The binder covered a surface of the chemotaxis protein CheW, from Novosphingobium, where loops and short helices border a few strands. This surface mixes hydrophobic side chains with exposed backbone groups available for hydrogen bonding. All structures and binding effects described here were computed, and none were measured.

Target sequence: MSRECIIFEVEGQSFALDIGTIREIRDWSPLTRVPGLPADVVGVTNDHGAILPVIDLSLRLGWNPIADSESHSIIIVQFDDHTCALVVEQIGDLVLIDEDALQPPPELGNSAAAGSALRFIEGLAPFREGMVQLLNIAALTEDCVMHRLHSA

Starting binder, a 68-residue minibinder: RIVLSPNGRSQPRLLRGRVDRRDLFLFVYLDADDRPAVWVYDMRGQPADIDLDRVKRYLYRRYGVRFQ

Predicted structure:
């Protein structure tokens, strides 16, 4: 079976996100900053009347923050009944990943997992002349779920 | 030279390298004890059967990763 994904890079590392979780991709625009949010939630954006938290994907993965740029992208993701947004530098191609070649990531203990970006990786898969890290969207956005419930 | 915790968080690296004349993918990360570890895959994405001492020596020479 194949999984349809969008590929993007963060600091020279290739990542994939399942297209089934993506509601919309739009060009970057300035965000409204809100005090008190997690450090890697860099603001909020309005999506048809809903206020969505915006995660800096680079920061969440443990890299440097993404600079403001009109060439960057905002991805609106929806998983179950939860919606939030990600900022990424560059959107790559829409591709098919072979699920039979998907390898699980190394497992970590609970205390180590809390401080490791490894917890955001669902699996590793070959693609063209490279290999990609498939993101676990539920783990990546769990803060958004708790924030939405509180705000409702 | 690579840093596995660039902002105080453990950050795995997926690297392409040539070891024993084989092209490999090297997934380098910090384990639960904050020590470097590596998993090795061939170009088909399957676990590679290779002498880990040679992989670790390559990672040390090329990227400065020091294993215990």
């Amino acid at each position: 079976m194949s999984r349809e994904c969008i590929i993007f890079e963060v600091e020279g590392q290739s990542f994939a996100l399942d297209i089934g979780t993506i509601r919309e991709i739009r060009d970057w625009s300035p965000l409204t900053r809100v005090p008190g949010l997690p450090a890697d939630v860099v603001g909020v954006t309005n999506d048809h009347g809903a206020i969505l938290p915006v995660i800096d994907l680079s920061l969440r993965l443990g890299w440097n923050p993404i600079a403001d740029s009109e060439s960057h992208s905002i991805i609106i993701v929806q998983f179950d009944d939860h919606t939030c947004a990600l900022v990424v530098e560059q959107i790559g191609d829409l591709v098919l990943i072979d699920e039979d070649a998907l390898q699980p990531p190394p497992e970590l203990g609970n205390s180590a997992a809390a401080g490791s970006a490894l917890r955001f990786i669902e699996g590793l898969a070959p693609f063209r002349e490279g290999m990609v890290q498939l993101l676990n969207i539920a783990a990546l956005t769990e803060d958004c779920v708790m924030h939405r419930l509180h705000s409702a | 030279r690579i840093v596995l915790s660039p902002n105080g968080r453990s950050q795995p690296r997926l690297l392409r390298g040539r070891v024993d004349r084989r092209d490999l993918f090297l997934f380098v990360y910090l384990d639960a004890d904050d020590r470097p570890a590596v998993w090795v895959y061939d170009m088909r994405g399957q676990p590679a059967d290779i002498d880990l001492d040679r992989v670790k020596r390559y990672l040390y020479r090329r990227y400065g990763v020091r294993f215990q």

Each mutant was made from the best design so far, called the reference, and compared with it. The reference changed only when a mutant improved on it.

## Mutant 1: P12Q

P12Q likely disfavored complex formation. Binder P12, in the loop before the first strand, had rested against target A117 and L118. The mutant could not be placed reliably, so its contacts were unknown. Proline restricts the backbone and offers a small nonpolar surface, and flexible, polar glutamine may have lacked both advantages.

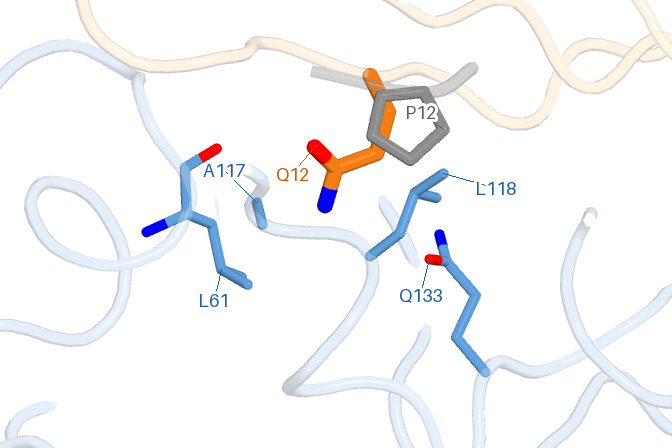
P12Q near target L61, A117, L118 and Q133, with the old side chain gray, the new one orange and target residues blue. Throughout, dashed lines are the polar contacts of just the one model drawn; the description keeps to bonds found in a majority of the models.

## Mutant 2: R9H

Our model suggested that R9H had little effect on recognition of the target. Binder R9, in the same loop, had hydrogen-bonded to the backbone of target R60, whereas the shorter histidine only grazed target G115. That bond appeared dispensable in this design, at least with another polar residue in place.

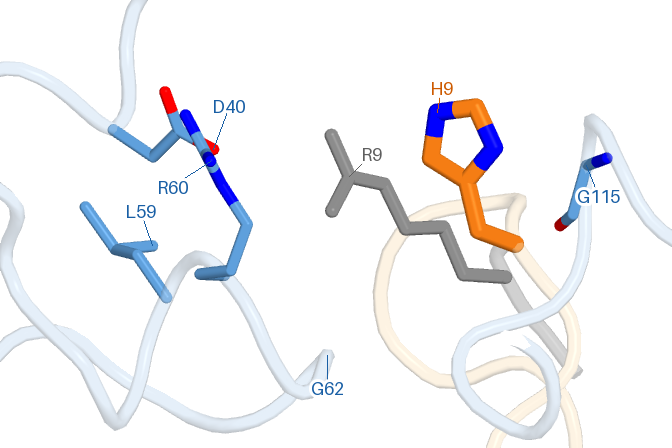
R9H with target D40, L59, R60, G62 and G115.

## Mutant 3: G45I

G45I was predicted to make the binder much less sticky toward the target. Binder G45, in a loop after the third strand, had lightly brushed target A101, Q103, P126 and M131. The mutant had no dependable placement. A branched side chain may have crowded this spot or prevented a backbone bend that glycine allows.

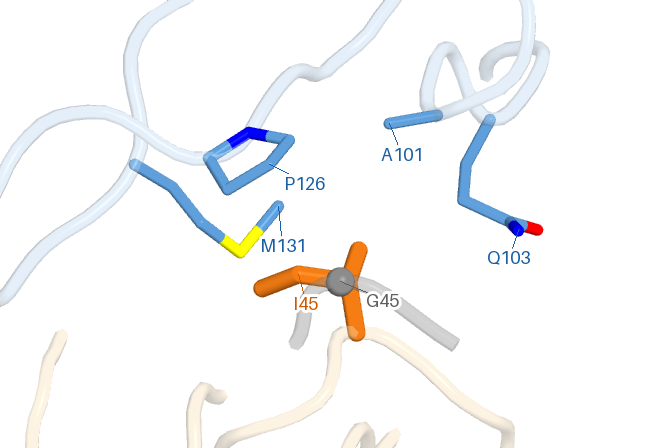
G45I with target A101, Q103, P126 and M131.

## Mutant 4: S10A

S10A likely favored complex formation, and this mutant became the reference. Binder S10, a loop residue, had formed backbone-to-backbone hydrogen bonds with target G115 and A117 and lain against S116. Alanine retained the A117 bond and the S116 contact, while binder P47 newly met target Q103. Since the bonding came from the backbone, the serine hydroxyl was probably unnecessary, and removing it may have lowered the cost of shedding water.

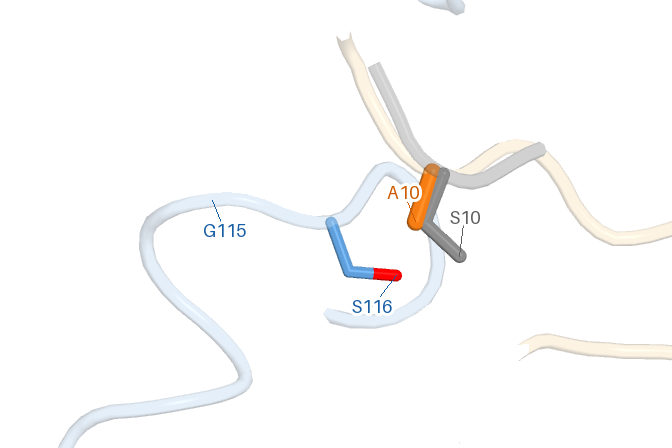
S10A with target G115 and S116.

## Mutant 5: A32L

Our model suggested that A32L hindered recognition of the target. Binder A32, in the loop after the second strand, had only skimmed target L108 and A112, and leucine settled against both. Added hydrophobic contact often helps, so the contacts did not explain this result.

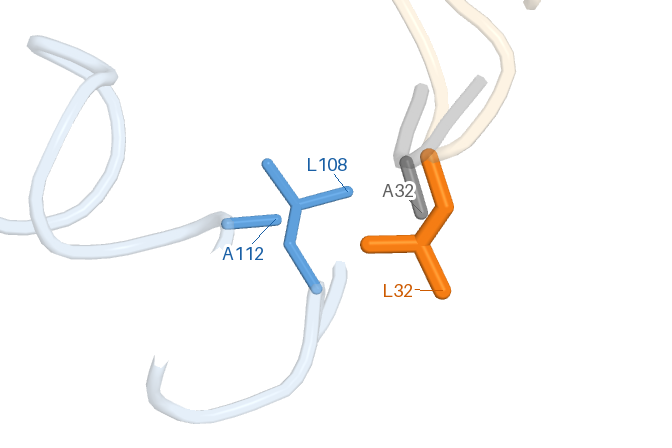
A32L with target L108 and A112.

## Mutant 6: Y29Q

In the prediction, Y29Q left the binder far less sticky. Binder Y29, on the second strand, had covered target P106 and L118, and no reliable arrangement emerged with glutamine. Aromatic rings sit well against proline and leucine, and a narrow polar side chain was presumably a poor cover for them.

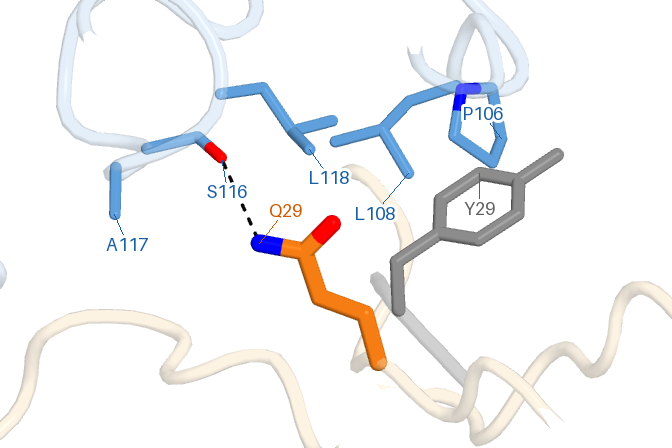
Y29Q with target P106, L108, S116, A117 and L118.

## Mutant 7: Y29L

Y29L likely disfavored complex formation strongly. Leucine kept this strand position hydrophobic, yet the mutant again lacked a trustworthy placement. Together with Y29Q, this suggested that covering target P106 and L118 depended on something more particular to tyrosine, perhaps its reach or its flat ring.

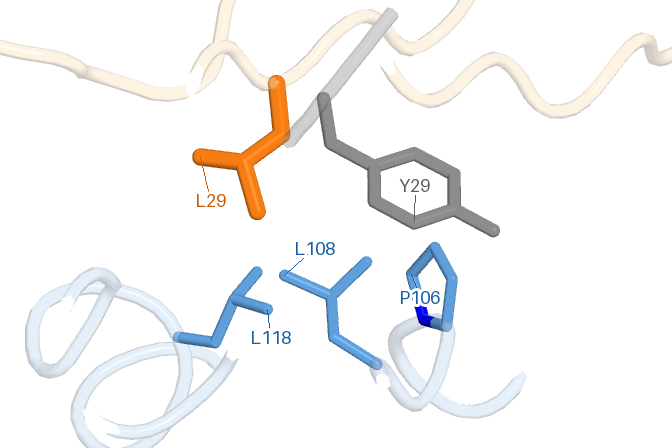
Y29L with target P106, L108 and L118.

## Mutant 8: F25Q

Our model suggested that F25Q left recognition about the same. Binder F25, on the second strand, had leaned on target G130 and M131, and glutamine did likewise. This part of the interface apparently had no need for an aromatic ring.

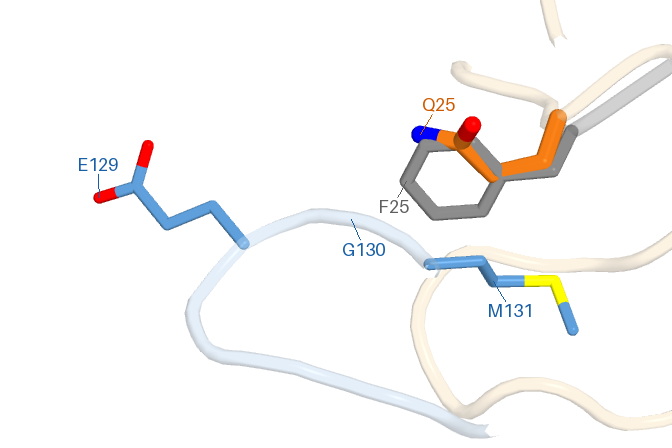
F25Q with target E129, G130 and M131.

## Mutant 9: F25N

F25N made the binder stickier in the model and was carried into the reference. Asparagine retained the contacts of phenylalanine with target G130 and M131, and the backbone of binder G45 gained a hydrogen bond to target Q103. Glutamine had brought no gain, so polarity alone was an unlikely cause. The shorter side chain may have let the nearby binder loop sit closer.

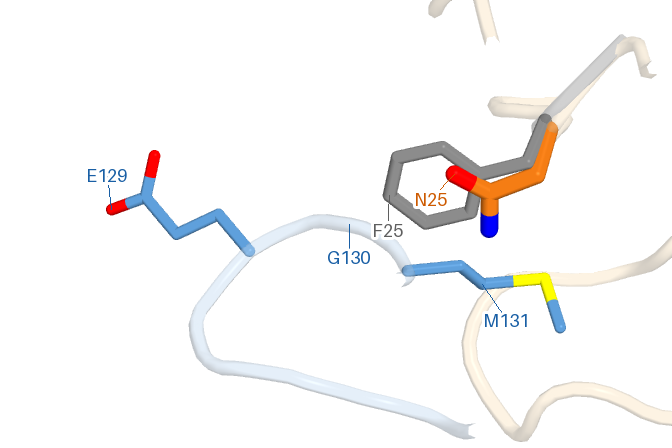
F25N with target E129, G130 and M131.

## Mutant 10: R16Q and P47V

R16Q with P47V likely disfavored complex formation by a wide margin. Binder R16, on the first strand, had lain along target E129 and hydrogen-bonded to its backbone, whereas glutamine only brushed E129 and G130. Binder P47, in a loop, had met target Q103, but valine made no lasting contact.

Binder Y41 gained a hydrogen bond to the target P104 backbone, while binder R9, F27 and G45 lost their links to target R60, Q133 and Q103, respectively. Either edit, or both, could have caused the decline.

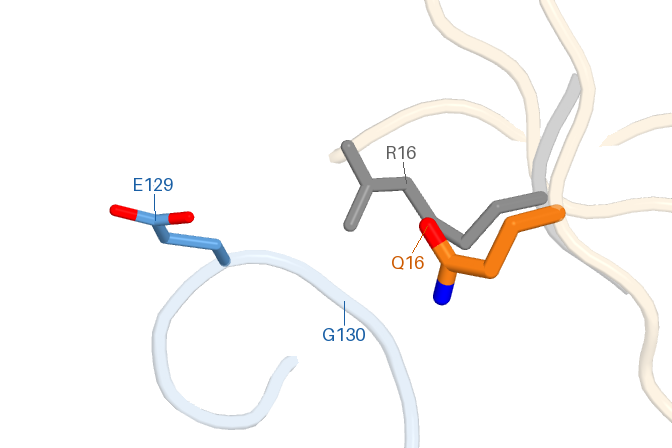
R16Q with target E129 and G130.

## Mutant 11: R9F

Our model suggested that R9F greatly hindered recognition. In this reference, binder R9 bonded to the target R60 backbone and touched S116. Phenylalanine made no stable contact, and neighboring binder A10 lost its hold on target G115, S116 and A117, although binder L14 picked up target Q133. Histidine had been tolerated in an earlier reference, so the trouble may have been a larger ring with no hydrogen-bonding groups unsettling the loop.

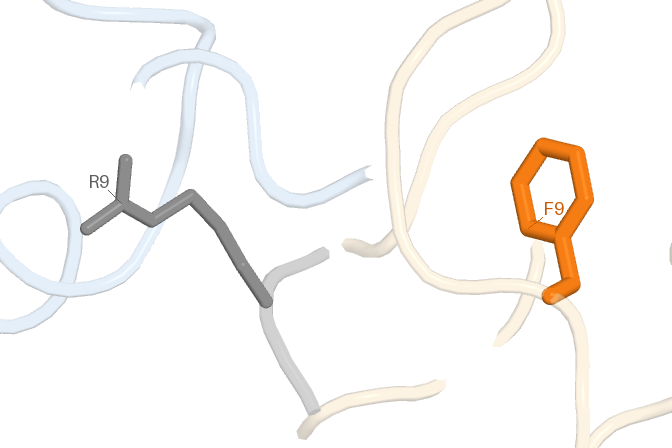
R9F with the old binder laid onto the new pose, where no target residue is close enough to be drawn.

## Mutant 12: P12Q

P12Q, now made in the updated reference, rendered the binder much less sticky in the prediction. Glutamine kept proline's contact with target L118 but lost A117. Binder Q11 gained a hydrogen bond to the target A117 backbone, and binder R13 formed a salt bridge and hydrogen bond with target E11. However, binder R9 released target R60 and S116, and binder A10 lost its bond to target G115. This rearrangement supported the idea that proline held the loop in shape.

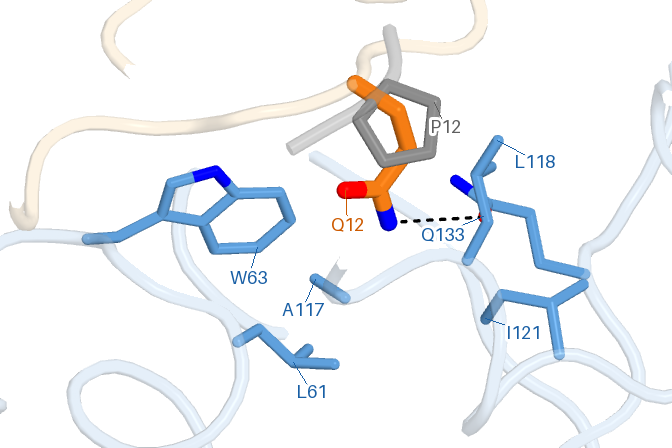
P12Q with target L61, W63, A117, L118, I121 and Q133.

## Mutant 13: V3D and Q11A

V3D with Q11A likely favored complex formation, and both edits entered the reference. Binder V3, near the N-terminus, had made no lasting contact, while aspartate just reached target W63. At binder loop position 11, alanine lay against target G62 and W63 as glutamine had.

Binder P6 gained contact with target W63 and binder R9 with target A117, while binder P12 lost A117. A smaller residue at position 11 may have let the loop nestle around the tryptophan, but neither edit was tested alone.

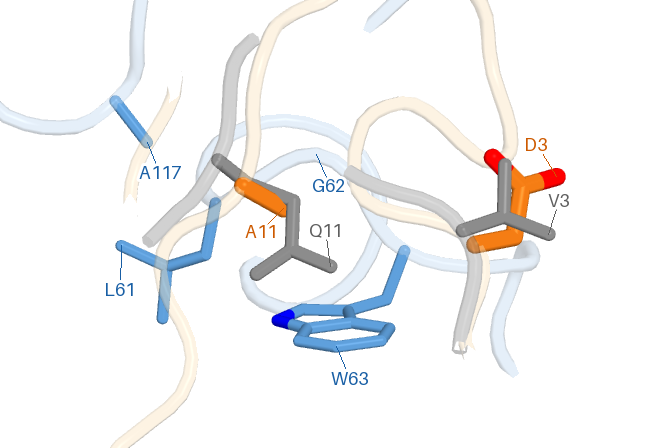
Q11A and V3D with target L61, G62, W63 and A117.

## Mutant 14: R9W

Our model suggested that R9W severely hindered recognition. Binder R9 now formed a salt bridge with target D40, bonded to the R60 backbone and lay against G62, S116 and A117, despite the nearby positive charges of target R60 and R119. Tryptophan held none of these contacts.

Binder P6 lost target W63, and binder N7 lost target L59 and G62. New contacts from binder A11 to target L61 and from the binder P12 backbone to target Q133 did not compensate. As with phenylalanine, a bulky, largely hydrophobic ring seemed ill-suited to this charged site.

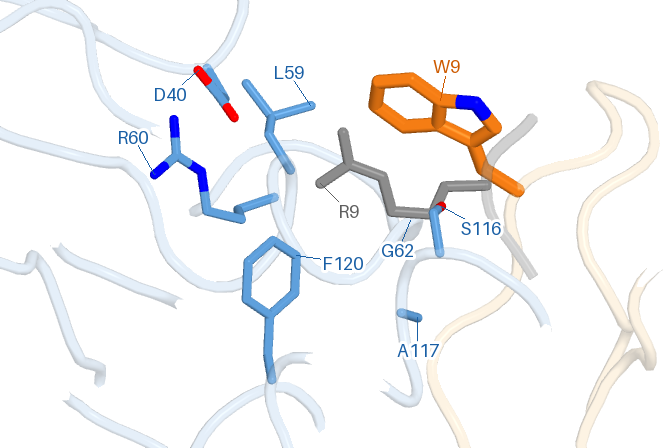
R9W with target D40, L59, R60, G62, S116, A117 and F120.

## Mutant 15: P12Q and W39H

P12Q with W39H was predicted to make the binder far less sticky. Binder P12 had touched target L118, and binder W39, on the third strand, had rested on target P106. The mutant could not be positioned with confidence. Histidine offers less nonpolar surface than tryptophan, but P12Q had already done harm alone, so the effect of W39H remained unknown.

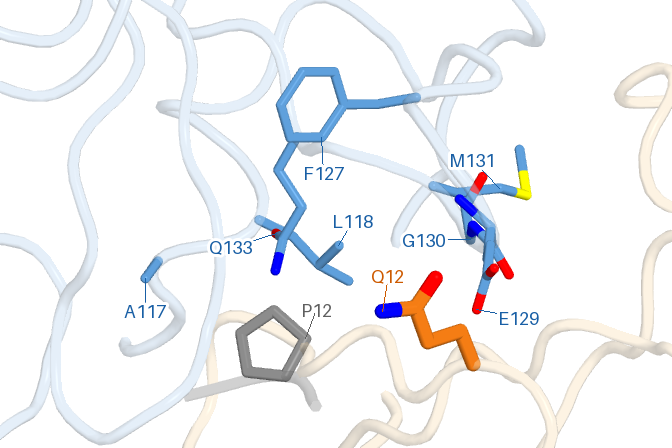
P12Q with the mutant laid onto the earlier design's pose, showing target A117, L118, F127, E129, G130, M131 and Q133.

## Mutant 16: P6S

P6S likely disfavored complex formation strongly. Binder P6, in the N-terminal loop, had sat against target G62 and W63, whereas serine only grazed G62 and N64. Adjacent binder N7 lost its hydrogen bonds to the target L59 and W63 backbones and its contact with G62. Proline probably both supplied a nonpolar face for the tryptophan and oriented N7.

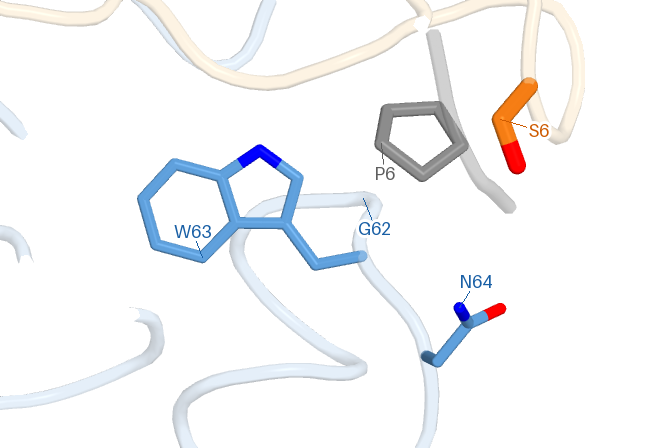
P6S with target G62, W63 and N64.

## Mutant 17: R13Q

Our model suggested that R13Q greatly hindered recognition. At this position on the binder's first strand, both arginine and glutamine contacted target Q13 and W63. Elsewhere, binder P6 lost target W63 and binder N7 lost target L59 and G62. Binder P12 gained target A117 and Q133, and binder D31 approached the like-charged target E107. Arginine's long, cationic side chain may have suited the tryptophan ring and steadied the loop, though the local contacts did not show why.

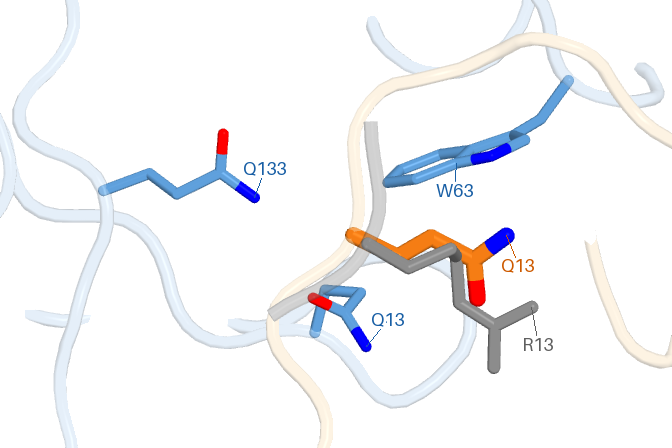
Binder edit R13Q with target Q13, W63 and Q133.

## Mutant 18: L30P and A32T

L30P with A32T made the binder less sticky in the model. Binder L30, on the second strand, and A32, in the following loop, had each skimmed target L108. Proline still did so, while threonine brushed target A112 instead.

Binder N7 lost its links to target L59, G62 and W63, although binder R9 gained a bond to the target L59 backbone and binder P12 gained target A117 and Q133. Proline lacks a backbone NH and may have distorted the strand, but the two effects could not be separated.

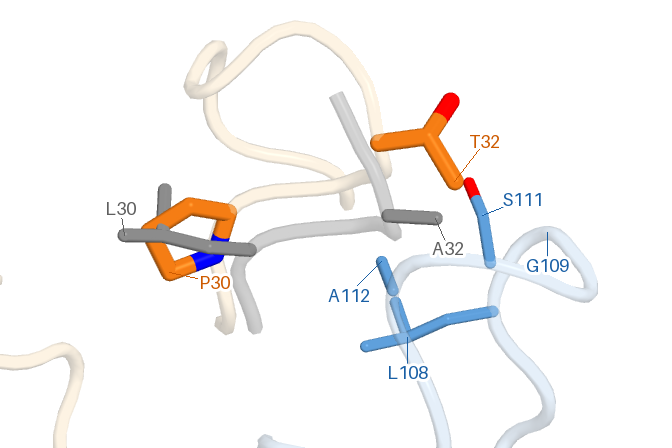
A32T and L30P with target L108, G109, S111 and A112.

## The final design

The best design was mutant 13, carrying V3D, S10A, Q11A and F25N. It was predicted to bind far better than the starting binder, with a confidently modelled interface.

Final sequence: RIDLSPNGRAAPRLLRGRVDRRDLNLFVYLDADDRPAVWVYDMRGQPADIDLDRVKRYLYRRYGVRFQ

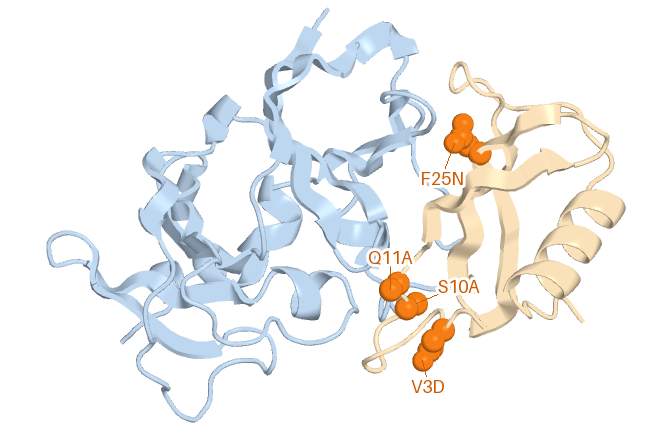
The whole final complex, with the target pale blue, the binder pale orange and the side chains that differ from the start as orange spheres.

## What the predictions favored

Against target L59 to W63 and G115 to L118, the predictions favored a well-shaped binder loop that hydrogen-bonded to exposed backbone. Prolines at binder positions 6 and 12 appeared to support it, with N7, R9 and the A10 backbone supplying the bonds. Alanine suited position 10 and, alongside V3D, position 11. Arginine was preferred to glutamine at position 13. Position 9 tolerated histidine in the starting design but not phenylalanine or tryptophan in later ones.

Target P106, L118, L124 and M131 were covered by binder aromatics F27, Y29, W39 and Y41, while binder L14 lay along target M131 to Q133. Of these, only Y29 was edited alone, and neither glutamine nor leucine could replace it. Near target E129 to M131 and Q103, the predictions favored a short polar asparagine at binder position 25 and glycine at 45. Binder R16 and P47 also made contact there, but were tested only together.

The changes to avoid, by these predictions, were removing the prolines of the N-terminal loop, putting large hydrophobic side chains at binder positions 9, 32 or 45, and shortening Y29 or R13.